Client: The target is the Rhodospirillales extradiol ring-cleavage dioxygenase class III enzyme subunit B domain-containing protein.

Target sequence: MDFTTLFLSHGSPMMVLEDTPTRRFLIELGRTIPKPPAVIAVSAHWQTSQPVLGFAAWPDKINDIFGFPAELYQLDYAPPGAPMVAARAADRLGESCRRDPGAGIDHSIWSVMSLMWPEADVPVVPLSVQPQAGAAHHYFLGRRLAPLVAEGVLVIGSGAATHNLEDYFRRKVKADIEPEVAEFTQWLAETAERGDVAALLDYRARAPHAEHNHPTEEHLLPFFVALGAAAHGEARRLHQDVDSGVLAMDAFGFR

Starting minibinder: GHREEVRRQFLRLAPKLSPAMQRDANHLFRLWEEEMDELEAAGLDPGGTTVEDDLFRIFRVAAL

Predicted starting complex, target first:
């Protein structure tokens, strides 16, 4: 089926270097879908009080990471920006949207895009999240972007299906999926696939273990932008994996 | 150098962590600085210690 927006769990930037099920999924996804004329990439790691769009014609790769092998810092991934697409997006988002001519792409963007399109030939516009504004705000940002998606722009939300970093850091040697993670991701997939947007937007109250899996919301907020940007709100889980039993790597396509 | 770079990254990354993880990061950073002081005083090369490994693991978690 032809998906028009995506939510992708970016995980560790080590995915660029290490063979994992999610790495293989992203490589195959990029090979399978038609290259879009531009991507609007919503980054969980770019957090701002108001929506901000990147306007650089050649956004820098931001090495916003530390403690990783040198190959990640030396990665030469330099896709063009899309300032004309950014201008159209900013017009749709309205006066609250800021235009940043100097914004680069952080690891949540380049780790995913370098796997999907290693030729660096897909233009990218980064878009920030507003952690305090919640799910509905991001869903409606997506709704405003839907006309660009209808014209072929691909919206990619880069975040995490679950994001309990404290559990991840304290993780022992066990690799079993935590029940809290499994129950939340099952709810997320079932609710999205039945088209229940109201339940999705109310996930803090309605999803099992929502606060446990997202102590802060920023890594799920890109999901709602991708959901809102799809014309019909139809959803399919495209990939399922759990890093270390704690970090769900689910991916979703929307249309 | 290495010590200055690690300190710069700690100051940049630690505030992005949860309050509980910030406490862990602050503790490890203090231990790491004491270890660097001891290695310098002994004329030994820094790096590759268990404390540093744990501190760097926190930095890697911040990227998730």
């Amino acid at each position: 089926m032809d998906f028009t927006t995506l939510f992708l769990s970016h995980g560790s930037p080590m995915m660029v270097l290490e063979d994992t099920p999610t790495r293989r999924f992203l490589i195959e996804l990029g090979r399978t879908i038609p290259k879009p004329p531009a991507v609007i990439a919503v980054s969980a790691h770019w957090q701002t009080s108001q929506p901000v769009l990147g306007f650089a014609a050649w956004p820098d790769k931001i090495n916003d990471i530390f403690g990783f092998p040198a190959e990640l810092y030396q990665l030469d991934y330099a896709p063009p920006g899309a300032p004309m697409v950014a201008a159209r997006a900013a017009d749709r988002l309205g006066e609250s949207c800021r235009r940043d001519p100097g914004a680069g792409i952080d690891h949540s963007i380049w780790s995913v895009m370098s796997l999907m399109w290693p030729e660096a030939d897909v233009p990218v516009v980064p878009l920030s999240v507003q952690p305090q504004a919640g799910a509905a705000h991001h869903y409606f940002l997506g709704r405003r972007l839907a006309p660009l998606v209808a014209e072929g722009v691909l919206v990619i939300g880069s975040g995490a299906a679950t994001h309990n970093l404290e559990d991840y850091f304290r993780r022992k040697v066990k690799a079993d999926i935590e029940p809290e993670v499994a129950e939340f991701t099952q709810w997320l997939a079932e609710t999205a696939e039945r088209g229940d947007v109201a339940a999705l937007l109310d996930y803090r109250a309605r999803a099992p273990h929502a606060e446990h899996n997202h102590p802060t919301e920023e890594h799920l907020l890109p999901f709602f932008v991708a959901l809102g940007a799809a014309a019909h709100g139809e959803a399919r889980r495209l990939h399922q994996d759990v890093d270390s039993g704690v970090l769900a790597m689910d991916a979703f396509g929307f249309r | 150098g290495h010590r200055e770079e690690v300190r710069r990254q700690f100051l940049r990354l630690a505030p992005k962590l949860s309050p509980a993880m910030q406490r862990d990061a602050n503790h490890l950073f203090r231990l790491w600085e004491e270890e660097m002081d001891e290695l310098e005083a002994a004329g030994l090369d820094p790096g590759g210690t268990t404390v540093e490994d744990d501190l760097f693991r926190i930095f890697r978690v911040a990227a998730l």

Consultant: All structures and outcomes here are computed predictions, untested by experiment.

Client: The first design changes binder arginine 60 to tyrosine and leucine 64 to asparagine. The arginine hydrogen-bonds to target Gly67; the C-terminal leucine nestles against target Leu165, Tyr168 and Leu247. Does this strengthen or weaken the complex?

Consultant: It weakens the predicted complex. Binder Tyr60 meets target Met14 but loses the Gly67 bond, while binder Asn64 bonds to target Ser12 but leaves Leu165 and Tyr168. A polar amide probably suits this hydrophobic pocket poorly.

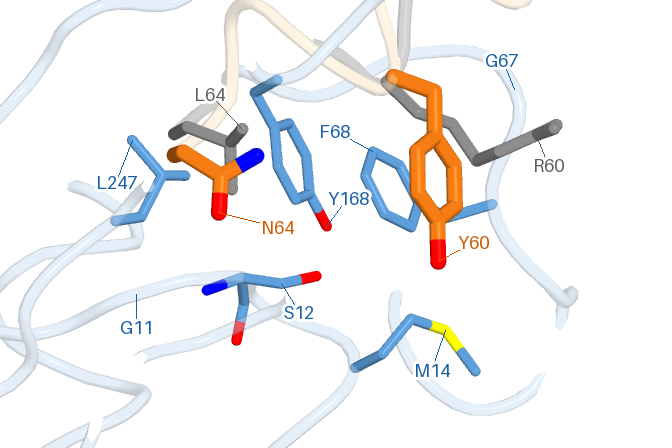
Leucine 64 to asparagine and arginine 60 to tyrosine near target Ser12 and Phe68, with old side chains gray, new ones orange and target residues blue. Only one of the repeated predictions is pictured each time, with dashes for its possible hydrogen bonds; the discussion ignores those that don't recur across predictions.

Client: In binder helix 3, Ile58 touches target Phe169, and Val61 touches target Leu165, Tyr168 and Phe169. Suppose someone changes isoleucine 58 to leucine and valine 61 to phenylalanine. Is that an upgrade for binding?

Consultant: No, a predicted downgrade. Both still reach target Phe169, but binder Phe61 loses target Leu165. The ring may be too bulky there.

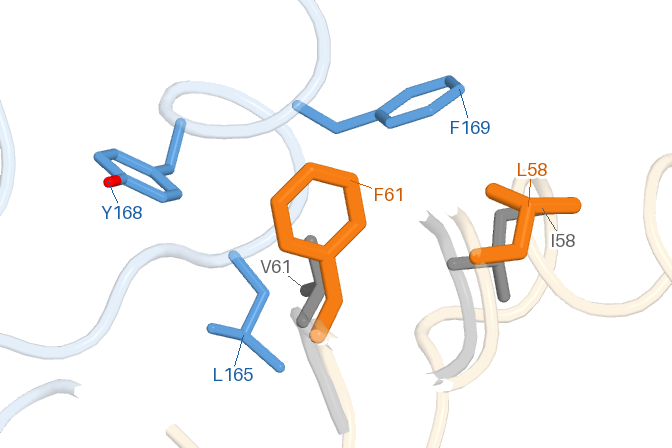
Valine 61 to phenylalanine and isoleucine 58 to leucine near target Leu165, Tyr168 and Phe169.

Client: What happens to affinity with binder aspartate 24 to tyrosine, aspartate 54 to isoleucine, phenylalanine 59 to tyrosine and leucine 64 to tryptophan? The originals respectively pair with target Arg170, graze Phe169, touch Phe66 and fill the pocket.

Consultant: Predicted affinity falls sharply. No reliable bound arrangement emerges, so contacts cannot explain it, though tryptophan may overfill the pocket.

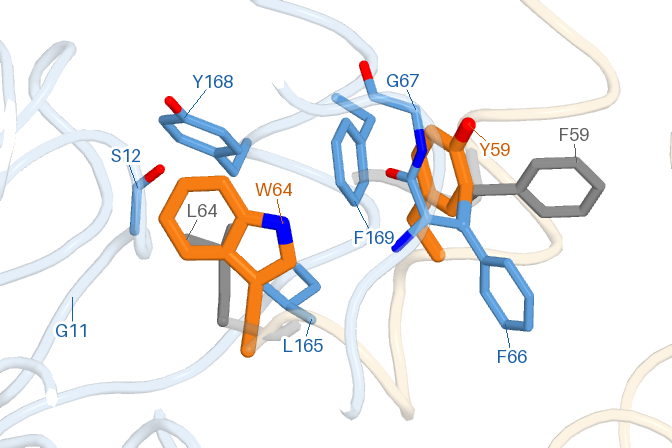
Leucine 64 to tryptophan and phenylalanine 59 to tyrosine near target Phe66, Leu165 and Tyr168.

Client: Binder Val6 and Phe59 touch target Phe66, while binder Met21 and Ile58 touch target Phe169. Do valine 6 to leucine, methionine 21 to aspartate, isoleucine 58 to tryptophan and phenylalanine 59 to tyrosine improve complementarity?

Consultant: No, modelled binding worsens greatly, and the binder shifts. Its Tyr59 keeps target Phe66, but its Leu6 disengages and its Trp58 only grazes target Phe169. Binder Asp21 bonds to target His45 yet lies near target Asp64, suggesting repulsion on top of lost packing.

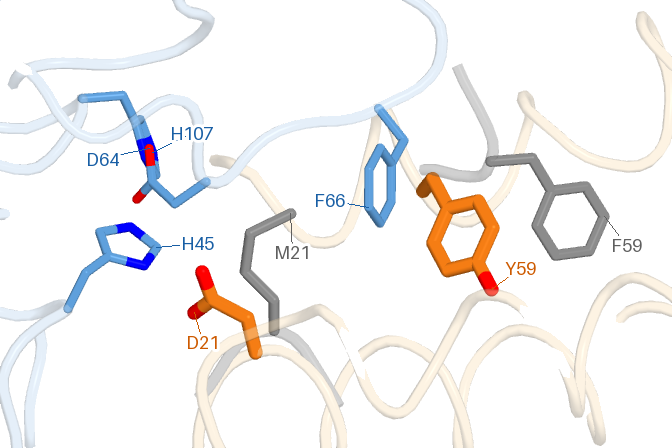
Methionine 21 to aspartate and phenylalanine 59 to tyrosine near target His45, Asp64 and Phe66, with the old binder overlaid on the new pose.

Client: Binder Ala63, beside the terminal leucine, touches target Pro13, Ile65 and Phe68. Do alanine 63 to serine and leucine 64 to asparagine favour binding or disfavour it?

Consultant: They are predicted to disfavour it. The backbone hydrogen bonds survive, but the serine loses target Pro13 and the asparagine loses target Gly11 and Leu165. Its new bond to target Ser12 apparently cannot compensate.

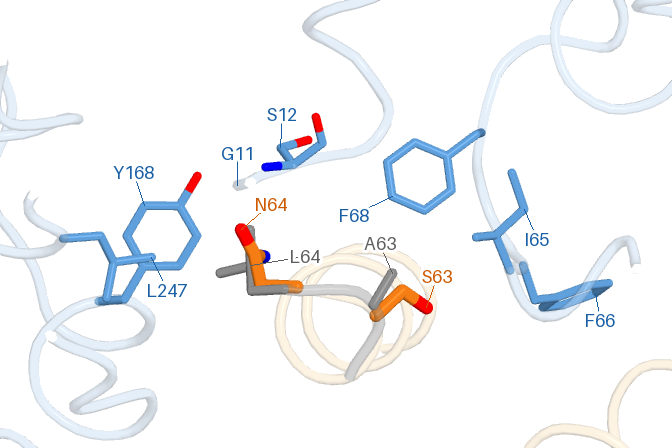
Leucine 64 to asparagine and alanine 63 to serine near target Ser12, Phe68 and Tyr168.

Client: Do binder isoleucine 58 to arginine, valine 61 to phenylalanine, alanine 63 to valine and leucine 64 to lysine strengthen or weaken the complex? Together the originals cover target Phe68, Leu165, Tyr168 and Phe169.

Consultant: They greatly weaken the modelled complex, leaving no trustworthy placement. Charge against hydrophobic surfaces and crowding are both plausible causes.

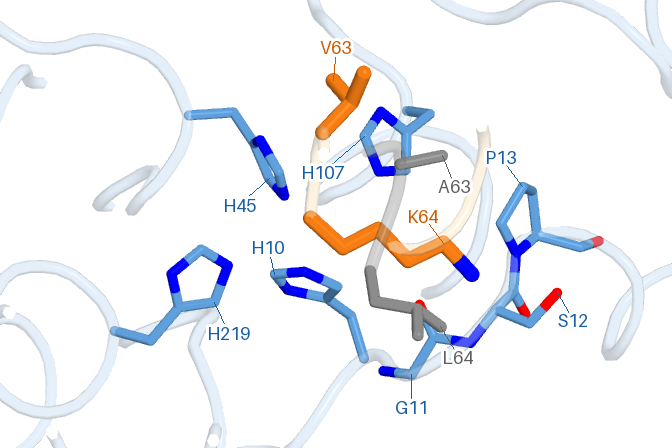
Leucine 64 to lysine and alanine 63 to valine near target His45, His107 and His219, with the variant overlaid on the earlier pose.

Client: Binder Thr49 sits in a loop without lasting target contact, while Ile58 rests on target Phe169. Suppose someone changes threonine 49 to tryptophan and isoleucine 58 to leucine. Is that an upgrade?

Consultant: Yes, a large predicted upgrade, and both replacements carry into the best design so far. The binder repositions: its Leu13 takes over target Phe66 from its Glu5, Val6 and Gln9. Yet binder Leu58 still touches target Phe169 and the tryptophan finds no stable partner, so their own contacts do not explain the gain.

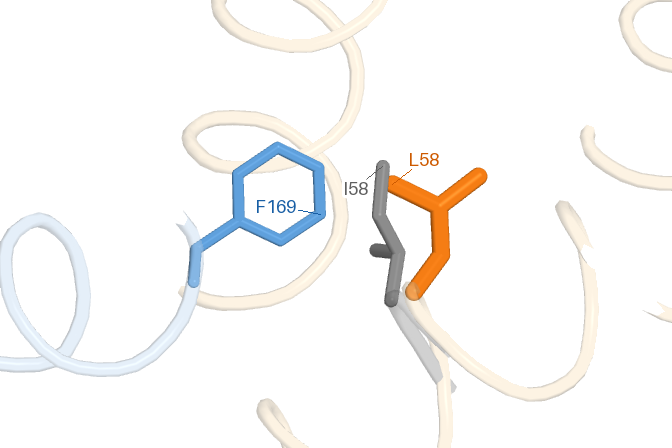
Isoleucine 58 to leucine beside target Phe169.

Client: What happens to affinity with binder leucine 17 to phenylalanine, histidine 27 to phenylalanine, leucine 31 to isoleucine and arginine 57 to tyrosine? The first, in a loop, touches target Phe66; the histidine grazes target Glu166; the other two touch target Phe169.

Consultant: Predicted affinity rises, and all four join the best design so far. Binder Phe17 spans target Asp64, Ile65 and Phe66. In binder helix 2, Phe27 rests on target Glu166 and Ile31 adds target Arg170. Binder Tyr57 bonds to the backbone of target Tyr168 and Phe169 and touches Lys172. Broader packing probably helps, though no single replacement can take the credit.

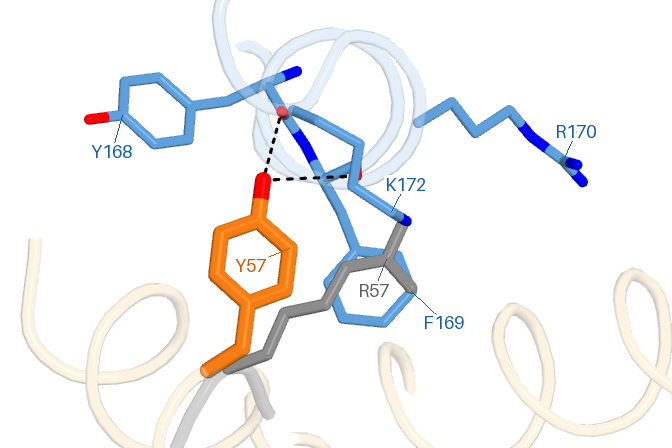
Arginine 57 to tyrosine near target Tyr168, Phe169 and Lys172.

Client: Do binder serine 18 to asparagine, arginine 23 to serine, phenylalanine 59 to valine and alanine 63 to methionine improve complementarity? The first two hydrogen-bond to target Asp64 and Gln47; the others touch target Phe66 and Phe68.

Consultant: No, computed binding worsens greatly, with no dependable structure to interpret. Methionine may crowd the alanine's site, and valine may cover target Phe66 poorly.

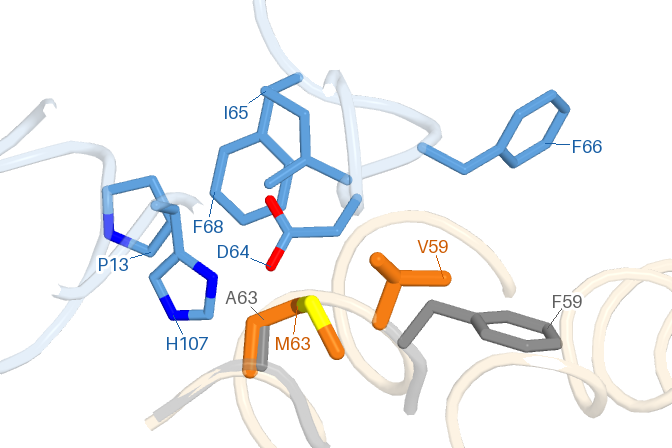
Alanine 63 to methionine and phenylalanine 59 to valine near target Phe66, Phe68 and His107.

Client: Binder Leu13 touches target Phe66, and binder Leu58 touches target Phe169. Do leucine 13 to phenylalanine and leucine 58 to proline favour binding or disfavour it?

Consultant: They disfavour it in the predictions. Both contacts persist, but binder Phe17 and Ser18 lose contacts with target Asp64. Proline, lacking a backbone amide hydrogen, may also destabilise helix 3.

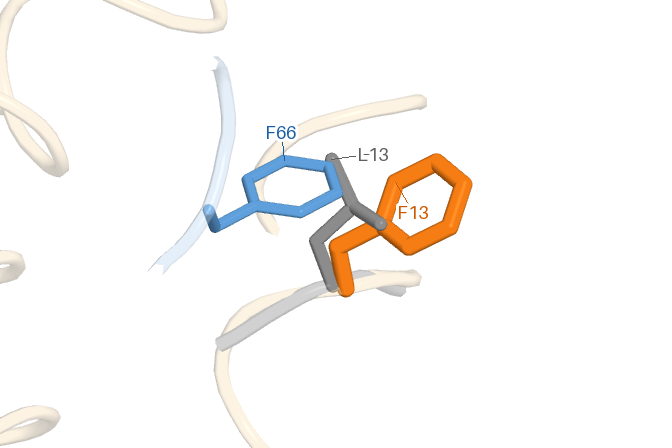
Leucine 13 to phenylalanine beside target Phe66.

Client: Do binder phenylalanine 27 to glutamine, glutamate 35 to aspartate, leucine 58 to methionine and phenylalanine 59 to glutamate strengthen or weaken the complex? Binder Glu35 forms salt bridges with target Arg170 and Lys172; the others touch target Glu166, Phe169 and Phe66.

Consultant: They are expected to weaken it considerably. The methionine keeps its contact, but the glutamine only skims target Glu166 and the shorter aspartate loses target Lys172. Binder Glu59 bonds to target Gly67 but puts charge against Phe66, probably a poor trade for aromatic packing.

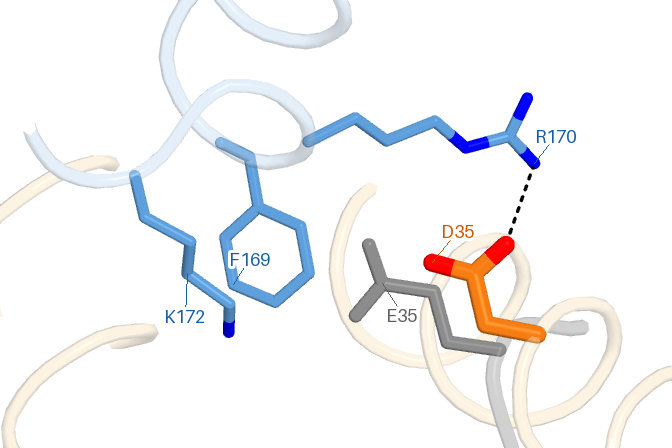
Glutamate 35 to aspartate near target Arg170 and Lys172.

Client: Suppose someone changes binder phenylalanine 17 to valine, tryptophan 32 to threonine, glutamate 35 to leucine and leucine 64 to glutamine. The rings touch target Phe66 and Phe169, the glutamate makes those salt bridges, and the leucine fills the pocket. Is that an upgrade?

Consultant: No, a large predicted downgrade. Binder Val17 and Thr32 hardly reach the target, and binder Leu35 cannot form salt bridges. These losses seem to outweigh the glutamine's new bonds to target Ser12 and Tyr168.

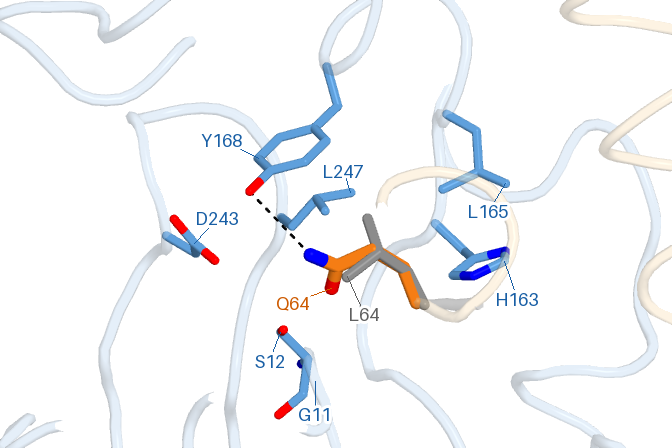
Leucine 64 to glutamine near target Ser12, Leu165 and Tyr168.

Client: What happens to affinity with binder arginine 23 to threonine, isoleucine 31 to tyrosine, arginine 60 to histidine and leucine 64 to threonine? The arginines bond to target Gln47 and Gly67, the isoleucine touches target Phe169, and the leucine's backbone bonds to target His45, His163 and His219.

Consultant: Computed affinity falls steeply. The tyrosine and histidine bond to target Glu166 and Ser12, but binder Thr23 disengages, and binder Thr64 loses target His45, His219, Leu165 and Leu247. A loosened terminal anchor is one likely cause.

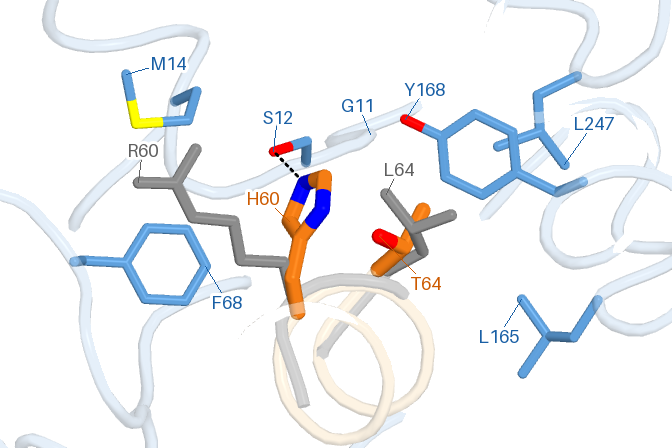
Leucine 64 to threonine and arginine 60 to histidine near target Ser12, Phe68 and Tyr168.

Client: Binder Ile31 touches target Glu166, Phe169 and Arg170, a helical turn from binder Glu35 and its salt bridges. Do isoleucine 31 to methionine and glutamate 35 to alanine favour binding or disfavour it?

Consultant: They strongly disfavour predicted binding. Methionine keeps the same partners, whereas alanine reaches none, which points to the lost salt bridges. However, binder Ser18 also releases target Asp64.

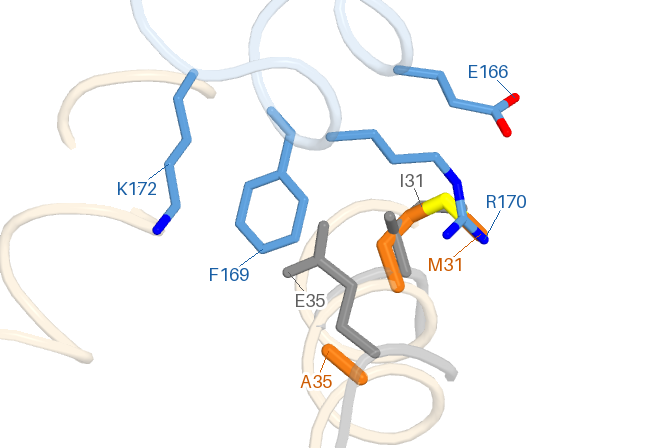
Isoleucine 31 to methionine and glutamate 35 to alanine near target Phe169, Arg170 and Lys172.

Client: Do binder phenylalanine 17 to lysine, phenylalanine 29 to tyrosine, phenylalanine 56 to asparagine and arginine 60 to tyrosine strengthen or weaken the complex? Binder Phe17 and Phe56 touch target Phe66, binder Phe29 has no regular partner, and the arginine bonds to target Gly67.

Consultant: They weaken the predicted complex. Binder Tyr29 stays uninvolved and Tyr60 packs broadly, but binder Lys17 and Asn56 merely brush the target. Lost aromatic cover around target Phe66 probably matters.

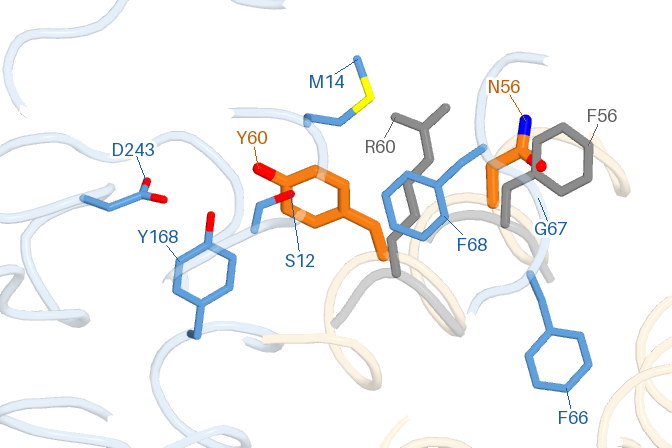
Arginine 60 to tyrosine and phenylalanine 56 to asparagine near target Phe66, Gly67 and Phe68.

Client: Binder Glu34 pairs with target Arg170 but lies near Glu166; binder Arg60 touches target Gly67 and Phe68. Suppose someone changes glutamate 34 to tyrosine and arginine 60 to tyrosine. Is that an upgrade?

Consultant: No, more of a wash in the predictions. Binder Tyr34 sheds both an attraction and a repulsion, which may cancel. Binder Tyr60 bonds to target Ser12 and touches Phe68 and Tyr168, perhaps offsetting the lost Gly67 bond.

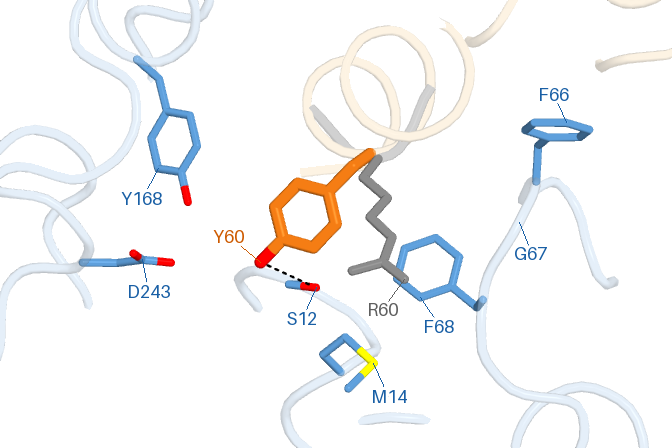
Arginine 60 to tyrosine near target Ser12, Phe68 and Tyr168.

Client: What happens to affinity with binder isoleucine 31 to valine and arginine 60 to histidine, whose present partners include target Phe169 and Gly67 respectively?

Consultant: Predicted affinity holds about steady. Valine keeps the isoleucine's contacts, and histidine bonds to target Ser12 instead of Gly67, apparently an even exchange.

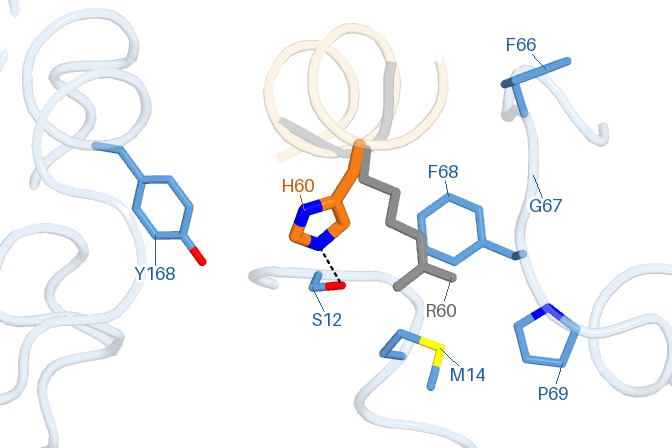
Arginine 60 to histidine near target Ser12, Gly67 and Phe68.

Client: Starting from those same contacts, do binder isoleucine 31 to leucine and arginine 60 to tyrosine improve complementarity?

Consultant: No, modelled binding is essentially unchanged. Leucine loses target Arg170 but keeps Glu166 and Phe169, and tyrosine again bonds to target Ser12. This suggests that the earlier setbacks involving binder Tyr60 owe more to its accompanying replacements.

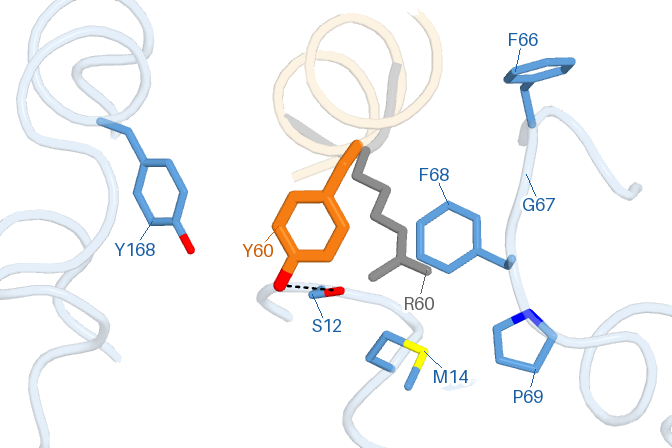
Arginine 60 to tyrosine near target Ser12, Gly67 and Tyr168.

Client: Which design is best overall?

Consultant: The one carrying binder Phe17, Phe27, Ile31, Trp49, Tyr57 and Leu58, predicted to bind far better than the start: GHREEVRRQFLRLAPKFSPAMQRDANFLFRIWEEEMDELEAAGLDPGGWTVEDDLFYLFRVAAL

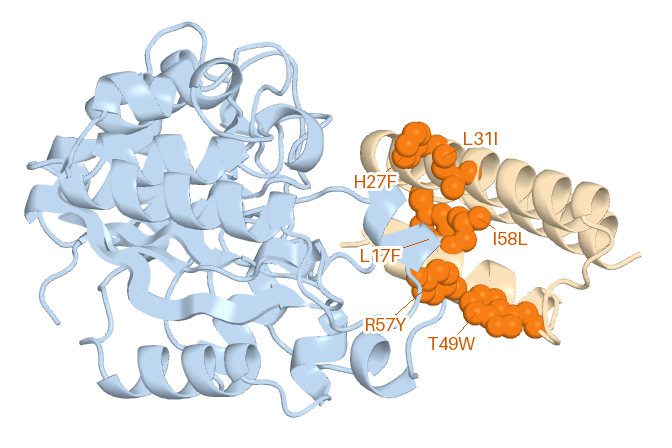
The whole final complex, with the target pale blue, the binder pale orange and side chains differing from the start as orange spheres.

Client: What does this target want from a binder?

Consultant: The replacements come in groups, so individual roles are inferred. The predictions favour hydrophobic cover on two target rings: Phe66, through binder Leu13, Phe17, Phe56 and Phe59, and Phe169, through binder Ile31, Trp32, Tyr57, Leu58 and Val61. They favour a small binder Ala63 and a terminal Leu64 that fills the pocket while its backbone bonds to target histidines. Binder Glu35 has the charge and reach for target Arg170 and Lys172, and binder Trp49 also touches that lysine in the final complex.

Binder position 31 appears to accept isoleucine, valine or leucine, and position 60 arginine, tyrosine or histidine. The predictions favour avoiding smaller or charged substitutes for the interface aromatics, proline in helix 3, extra bulk at binder positions 61 and 63, a shorter or neutral residue at 35, and polar or oversized side chains at 64.